Edits to a minibinder against a bacterial CPCC domain protein

A tyrosine stood out at this site, offering both an aromatic face and a hydrogen-bonding hydroxyl from one of the target's strands. The target was a bacterial cysteine-rich CPCC domain-containing protein, and the binder was an 86-residue minibinder. All the structures and binding effects described here were computed rather than measured.

Target sequence: MPYMCPVCGFPDLYEPPRTEGCGGSYEICPCCGFQFGVTDDDLEISYEQWRQQWIEGGMVWWSPSRKPPPGWDPVEQLRNLSKGK

Starting binder: SNPGIRIRVKKWPKEIIIVVEVDPDVPVPEDIPLSIIDITEEIDGETVSIQIWINRRRLVINIENYDPELLRRVFREIFRLVRRLQ

Predicted structure:
């Protein structure tokens, strides 16, 4: 089942970002580059801090090996965060 | 020697994550720095991406678009690092 990235709103993560008792998934969001369990736990950067940096950097697609989906629009994608609260 | 080391593998269609963890009660060297290594290569027209995260107790390797030879090399390096912890 796909899961939404809580940083940038990307809708197709493979795993939940975090699971009770297991911590972060270690998945790297292909869109914003946040790694769950590393960026948050080890580097102590919050979702909001990483999001702000990603937005200020121009909302660049992060992954060198996965391509953005056709018609990808990062501004529209960010609206997913409001829907999921 | 019998230190507790756990290896977890998460595999998805085009991505593999390998997590090597040292059990909490096993002593580790105090001066292992945080390291992030990011490698991108073209193999047979596919972009292969490797991200490696290393801290005192955890090695996390993410590989996108892997092939069998790359995986053999990665596991060889993992065994070298695990031996250092034992």
């Amino acid at each position: 089942m796909p899961y939404m990235c809580p940083v940038c709103g990307f809708p197709d993560l493979y795993e939940p970002p975090r699971t009770e008792g297991c911590g972060g998934s270690y998945e790297i969001c292909p869109c914003c580059g946040f790694q769950f369990g590393v960026t948050d736990d080890d580097l102590e950067i919050s979702y909001e801090q990483w999001r702000q940096q990603w937005i200020e950097g121009g909302m660049v697609w992060w992954s060198p090996s996965r391509k953005p989906p056709p018609g990808w629009d990062p501004v529209e994608q960010l609206r997913n965060l409001s829907k999921g609260k | 020697s019998n230190p507790g080391i756990r290896i977890r593998v998460k595999k998805w269609p085009k991505e593999i994550i390998i997590v090597v963890e040292v059990d909490p009660d096993v002593p580790v060297p105090e001066d292992i720095p945080l390291s992030i290594i990011d490698i991108t290569e073209e193999i047979d027209g596919e972009t292969v991406s490797i991200q490696i995260w290393i801290n005192r107790r955890r090695l996390v390797i993410n590989i996108e678009n892997y092939d069998p030879e790359l995986l053999r090399r990665v596991f060889r390096e993992i065994f070298r690092l695990v031996r250092r912890l034992q």

At the start, binder residues I17, V19, R58 and V60 gathered around that tyrosine, target Y26. Each design was made from the best one so far, called the template, and compared with it. Residues belong to the binder unless marked as the target's.

1. K10L, in strand 1, reduced predicted binding. The lysine had formed a salt bridge with target E15 and a hydrogen bond to the backbone of target S25. Leucine could make neither, which probably explained the loss, although this design could not be placed reliably on the target.

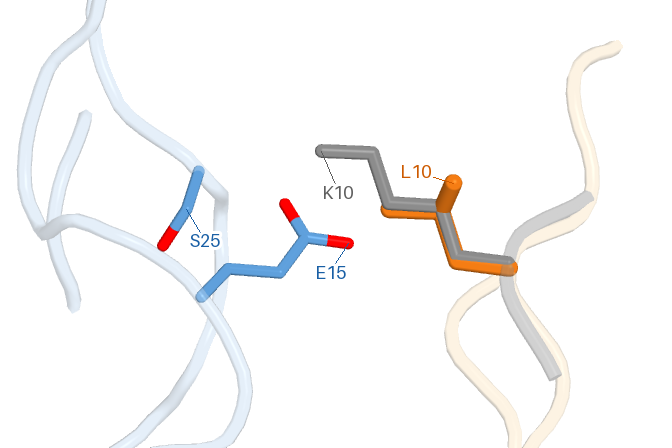
K10L laid onto the template's pose near target E15 and S25, with the old side chain gray, the new one orange and target residues blue. In every panel, a dashed line is a polar contact in that particular model; only those that persist from model to model count as bonds in the text.

2. W12I in strand 1 and R58F in strand 5 together had a negative predicted effect. W12 had rested against target Y14 and E15, while R58 had hydrogen-bonded to target Y26 and paired with target D42. The modelled complex was uncertain, and neither edit could be blamed alone.

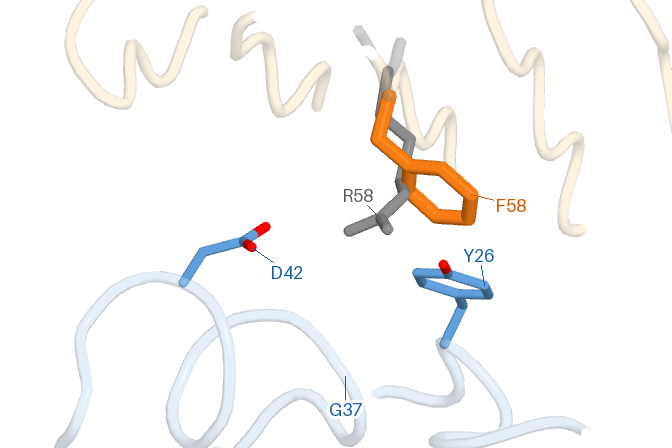
R58F laid onto the template's pose near target Y26, G37 and D42.

3. With N62V, in strand 5, the design was less likely to bind, by the model. The asparagine had lain against target I28. Valine might have seemed a natural neighbour for isoleucine, but no dependable pose emerged, and the contacts left the result unexplained.

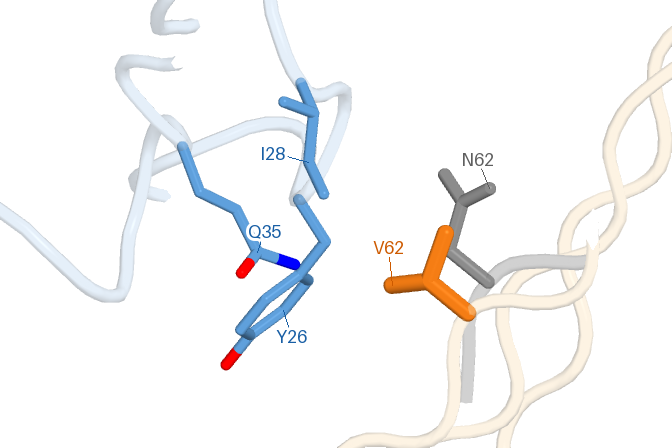
N62V with target Y26, I28 and Q35.

4. Q51R, in strand 4, was predicted to strengthen binding greatly. Glutamine had touched target I28 and W62, and arginine kept only the former. Elsewhere, I17 reached target E27 and S49 met target P64, while E64 stopped packing against target S65. The benefit may have come from a wider adjustment of the interface. This design became the template.

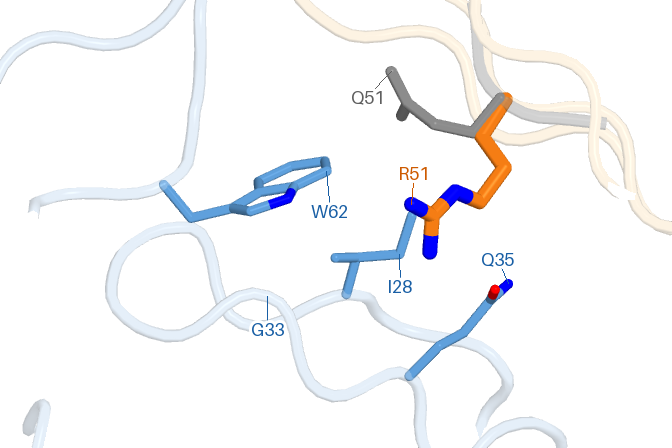
Q51R with target I28, G33, Q35 and W62.

5. V60M, in strand 5, sharply reduced predicted binding. Methionine kept valine's contact with target Y26 and extended to target V38, but W53 lost its hydrogen bond to target D42, and I17 left target E27. The longer side chain may have crowded a closely fitted spot.

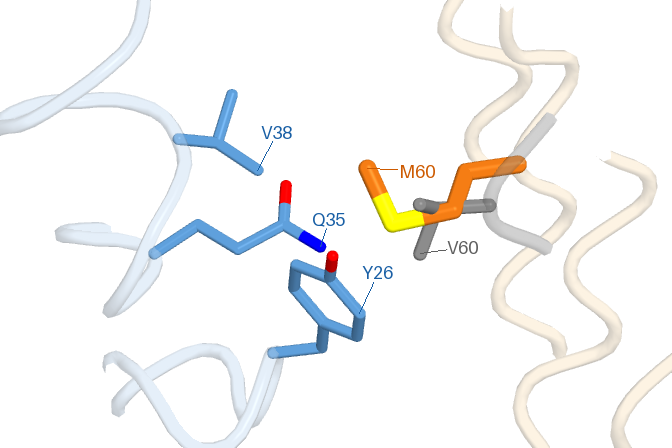
V60M with target Y26, Q35 and V38.

6. P13V in a loop and T40I in strand 3 left predicted binding about unchanged. Valine gave up proline's contact with target Y14, which the binder's E15 now touched. Isoleucine settled against target P64, which threonine had only grazed. Gains and losses may have cancelled, and the template stayed.

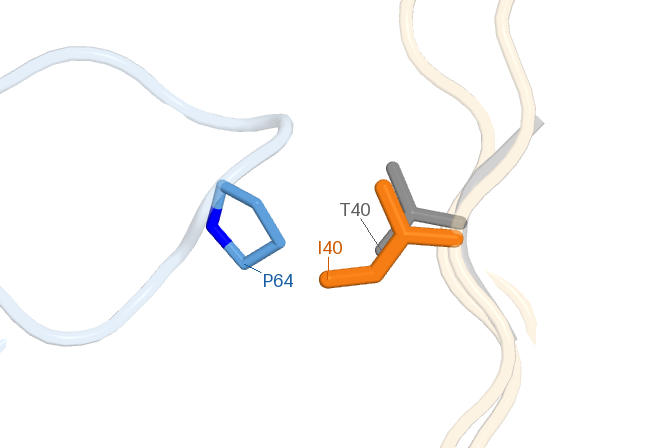
T40I with target P64.

7. For W12E in strand 1 with I17M in strand 2, the predicted effect was strongly negative. W12 had covered target Y14 and E15, and I17 had lain against target Y26 and E27. Replacing a ring with an acid beside target E15 was a plausible cause, but the edits came together and gave no trustworthy pose.

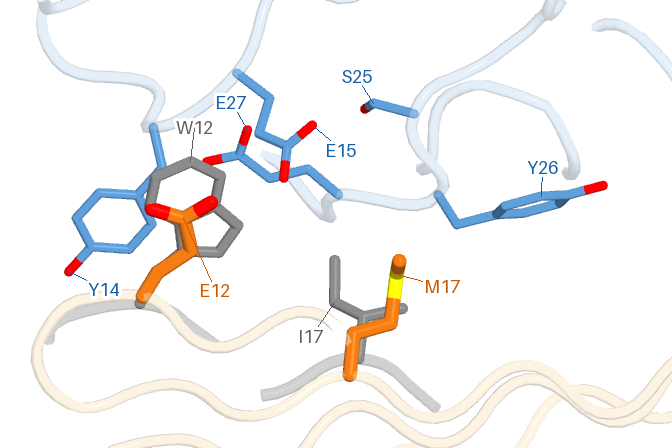
W12E and I17M with target Y14, E15, S25, Y26 and E27.

8. K10R in strand 1 and E64I in strand 5 were predicted to weaken binding. Arginine preserved lysine's polar bonds but no longer packed against target E15. Isoleucine exchanged hydrogen bonds to target S63 and S65, and contact with target R66, for packing on target W62 and P64. Either trade could have been responsible.

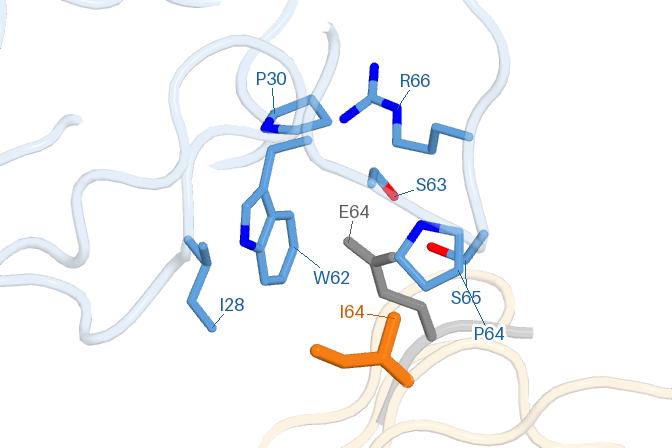
E64I with target W62, S63, P64, S65 and R66.

9. V60E, in strand 5, made the design far less likely to bind, by the model. Valine had sat against target Y26, whereas the glutamate design found no convincing placement. Burying a charge there was probably costly. Together with the methionine result, this suggested a space suited to a small nonpolar side chain.

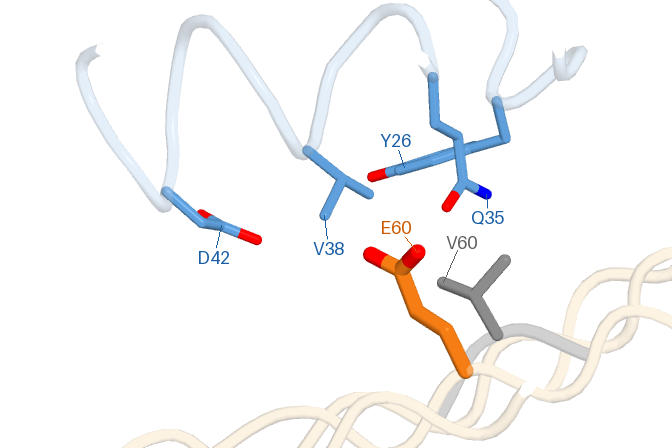
V60E with target Y26, Q35, V38 and D42.

10. I17Y in strand 2 and W53F in strand 4 reduced predicted binding. Tyrosine retained the contacts with target Y26 and E27. Phenylalanine, lacking tryptophan's ring NH, lost the hydrogen bond to target D42 and also left target L43, although L34 now touched both. K10 lost its bond to target S25 as well. The cost could not be assigned to either edit.

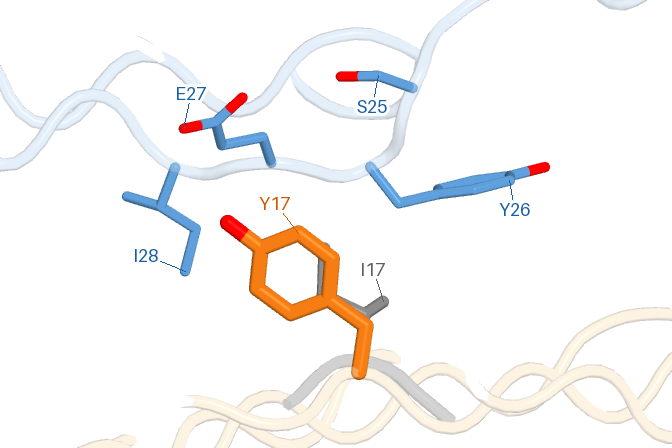
I17Y with target S25, Y26, E27 and I28.

11. After S49A, in strand 4, predicted binding was essentially unchanged. Alanine still touched target P64 but had no hydroxyl for the hydrogen bond to target S65. That bond apparently contributed little, perhaps because water could replace it. The edit was not kept.

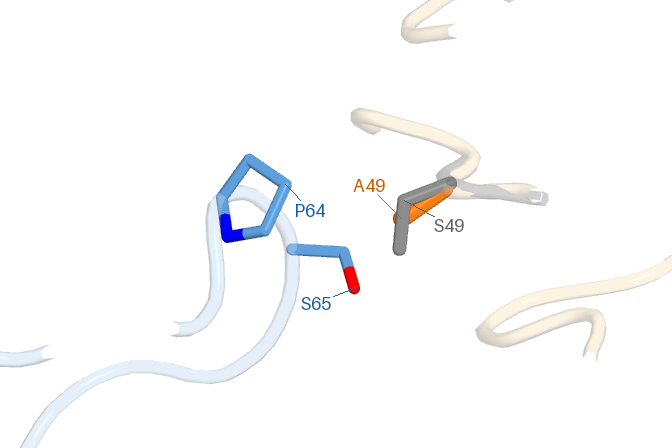
S49A with target P64 and S65.

12. The loop edit P13I had a negative predicted effect. Proline had leaned on target Y14, and isoleucine found no lasting contact. Proline's rigid ring may have helped shape this turn. Valine had lost the same contact at no net cost in design 6, where T40I may have compensated.

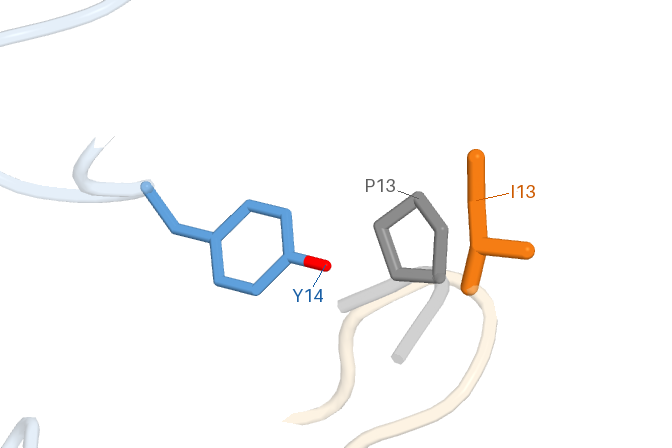
P13I with target Y14.

13. W12H, in strand 1, improved predicted binding. Like tryptophan, histidine lay against target Y14 and E15 and hydrogen-bonded to the latter. Nearby, the binder's E15 gained a hydrogen bond to the backbone of target I28. The smaller ring may have let this region settle more comfortably, and the edit joined the template.

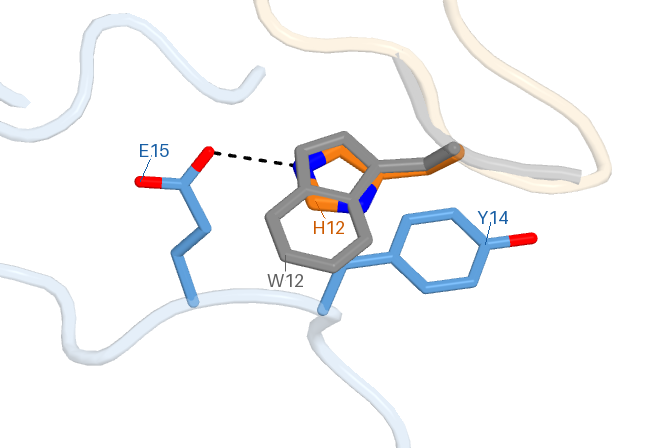
W12H with target Y14 and E15.

14. Y66D, in a loop, had a strongly positive predicted effect. Tyrosine had made no persistent contact. Aspartate lay against target R66 and hydrogen-bonded to the backbone of target K67, while its own backbone paired with that of target S65. E64 traded its earlier bonds to target S63 and S65 for a backbone hydrogen bond to the latter. A short acidic residue probably suited this basic target loop, and the edit was carried forward.

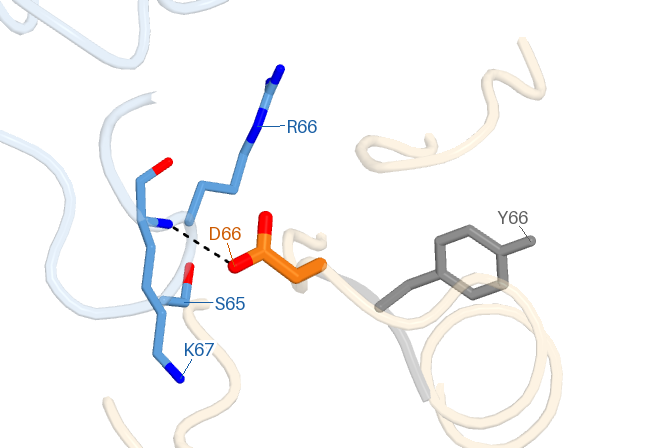
Y66D with target S65, R66 and K67, the old binder laid onto the new pose.

15. E64I, in strand 5 and this time alone, left predicted binding much as it was. Isoleucine kept both the backbone hydrogen bond to target S65 and the packing against target R66, so the acid seemed dispensable here. That did not settle the cause in design 8, where E64 had held different bonds. The template stayed.

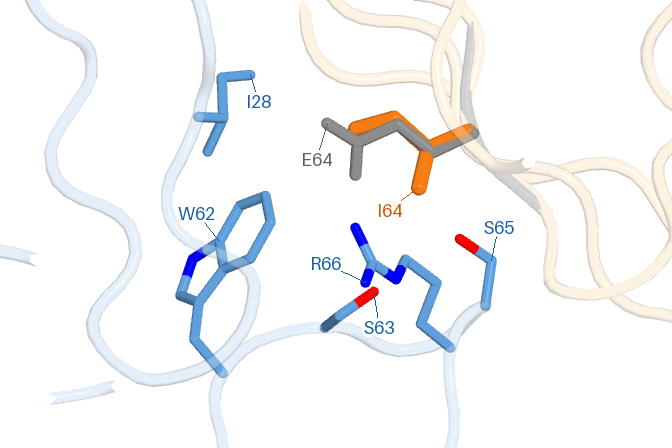
E64I with target I28, W62, S63, S65 and R66.

16. The predicted effect of R58M, in strand 5, was roughly neutral. Methionine still rested on target Y26 but lost the hydrogen bond to it, while N55 gained one to target D42. Either packing was sufficient or the new bond made up the difference. Arginine remained in the template.

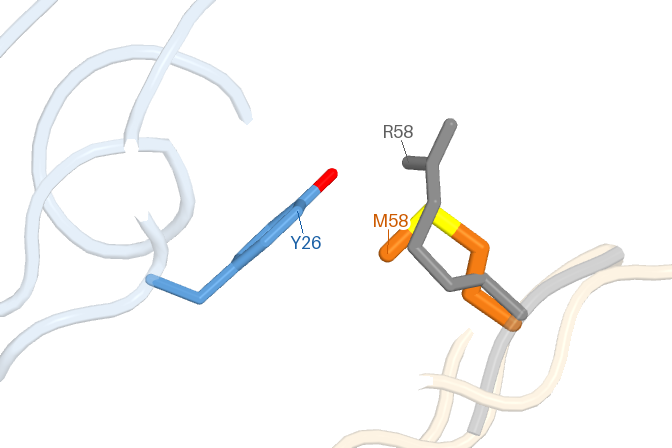
R58M with target Y26.

17. W53V and N55R, both in strand 4, made the design more likely to bind, by the model. Valine kept contact with target V38 but released target D42 and L43. Where asparagine had only brushed target D42, arginine formed a salt bridge. R58 also paired with that acid, giving up its hydrogen bond to target Y26, and L34 reached target L43. Charge pairing may have outweighed the lost tryptophan contacts, and both edits entered the template with shared credit.

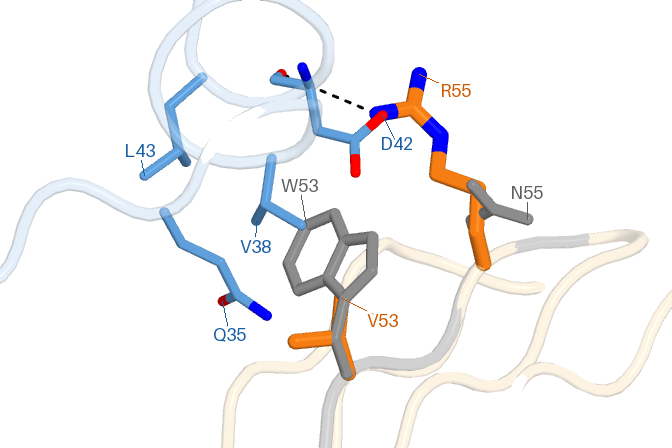
W53V and N55R with target Q35, V38, D42 and L43.

18. E15H in the binder's strand 2 and L34M in a loop made little difference to predicted binding. Histidine removed a like-charge approach to target E27 and touched target Y14, but lost the hydrogen bond to the backbone of target I28. Methionine met target D42 and L43 just as leucine had. Farther away, E64 gained a salt bridge with target R66, while D66 lost its backbone pairing. These exchanges seemed to balance, and neither edit was kept.

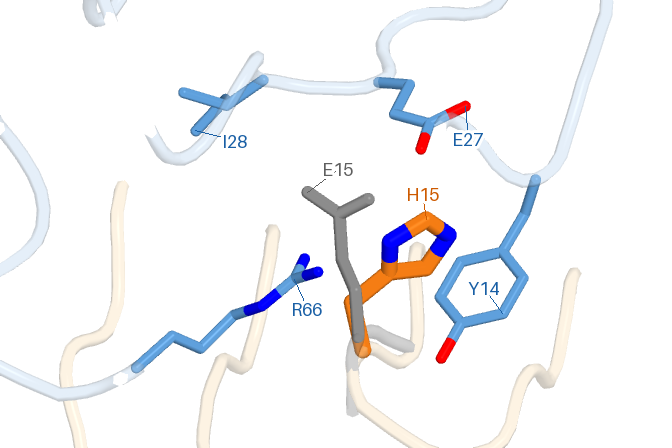
E15H with target Y14, E27, I28 and R66.

19. With H12F, in strand 1, predicted binding was about unchanged. Phenylalanine lay against target Y14 and E15 without histidine's hydrogen bond, suggesting that a compact ring mattered more than the bond did. The template kept histidine.

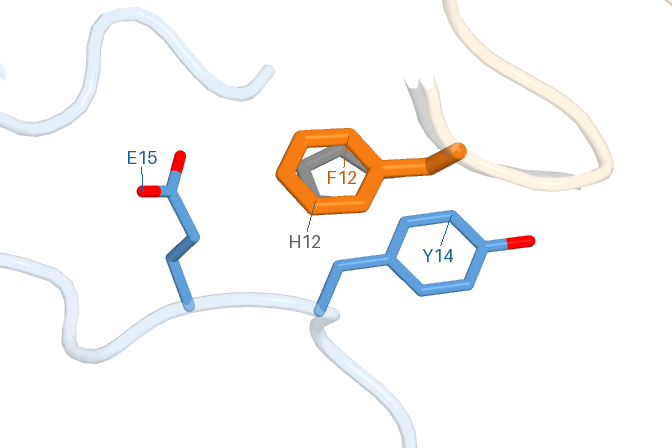
H12F with target Y14 and E15.

The best overall was design 17, carrying W12H, Q51R, W53V, N55R and Y66D. Its predicted binding was greatly improved over the start, and its interface was modelled with confidence.

Final binder: SNPGIRIRVKKHPKEIIIVVEVDPDVPVPEDIPLSIIDITEEIDGETVSIRIVIRRRRLVINIENDDPELLRRVFREIFRLVRRLQ

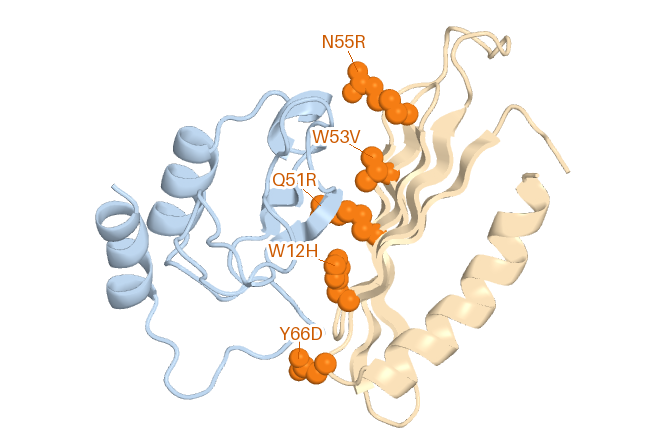
The whole final complex, with the target pale blue, the binder pale orange and side chains that differ from the start as orange spheres.

So what did this target want from a binder? Around target Y26, the predictions favored the nonpolar surface formed by I17, V19 and V60, with position 60 kept small and uncharged. Beside it they favored arginine at 51 and asparagine at 62, both of which touched target I28 and hydrogen-bonded to target Q35 in the final model. Near target D42, they favored arginine at 55 combined with valine at 53, while position 58 had accepted either arginine or methionine before those edits.

At target Y14 and E15, the predictions favored lysine at binder position 10, a compact aromatic ring at 12 and proline at 13. Along the target loop from S65 to K67, they favored aspartate at binder position 66 and hydrogen bonds involving the backbone, with some freedom at binder positions 49 and 64. The single edits to avoid, by the model, were methionine or glutamate at 60, leucine at 10, isoleucine at 13 and valine at 62.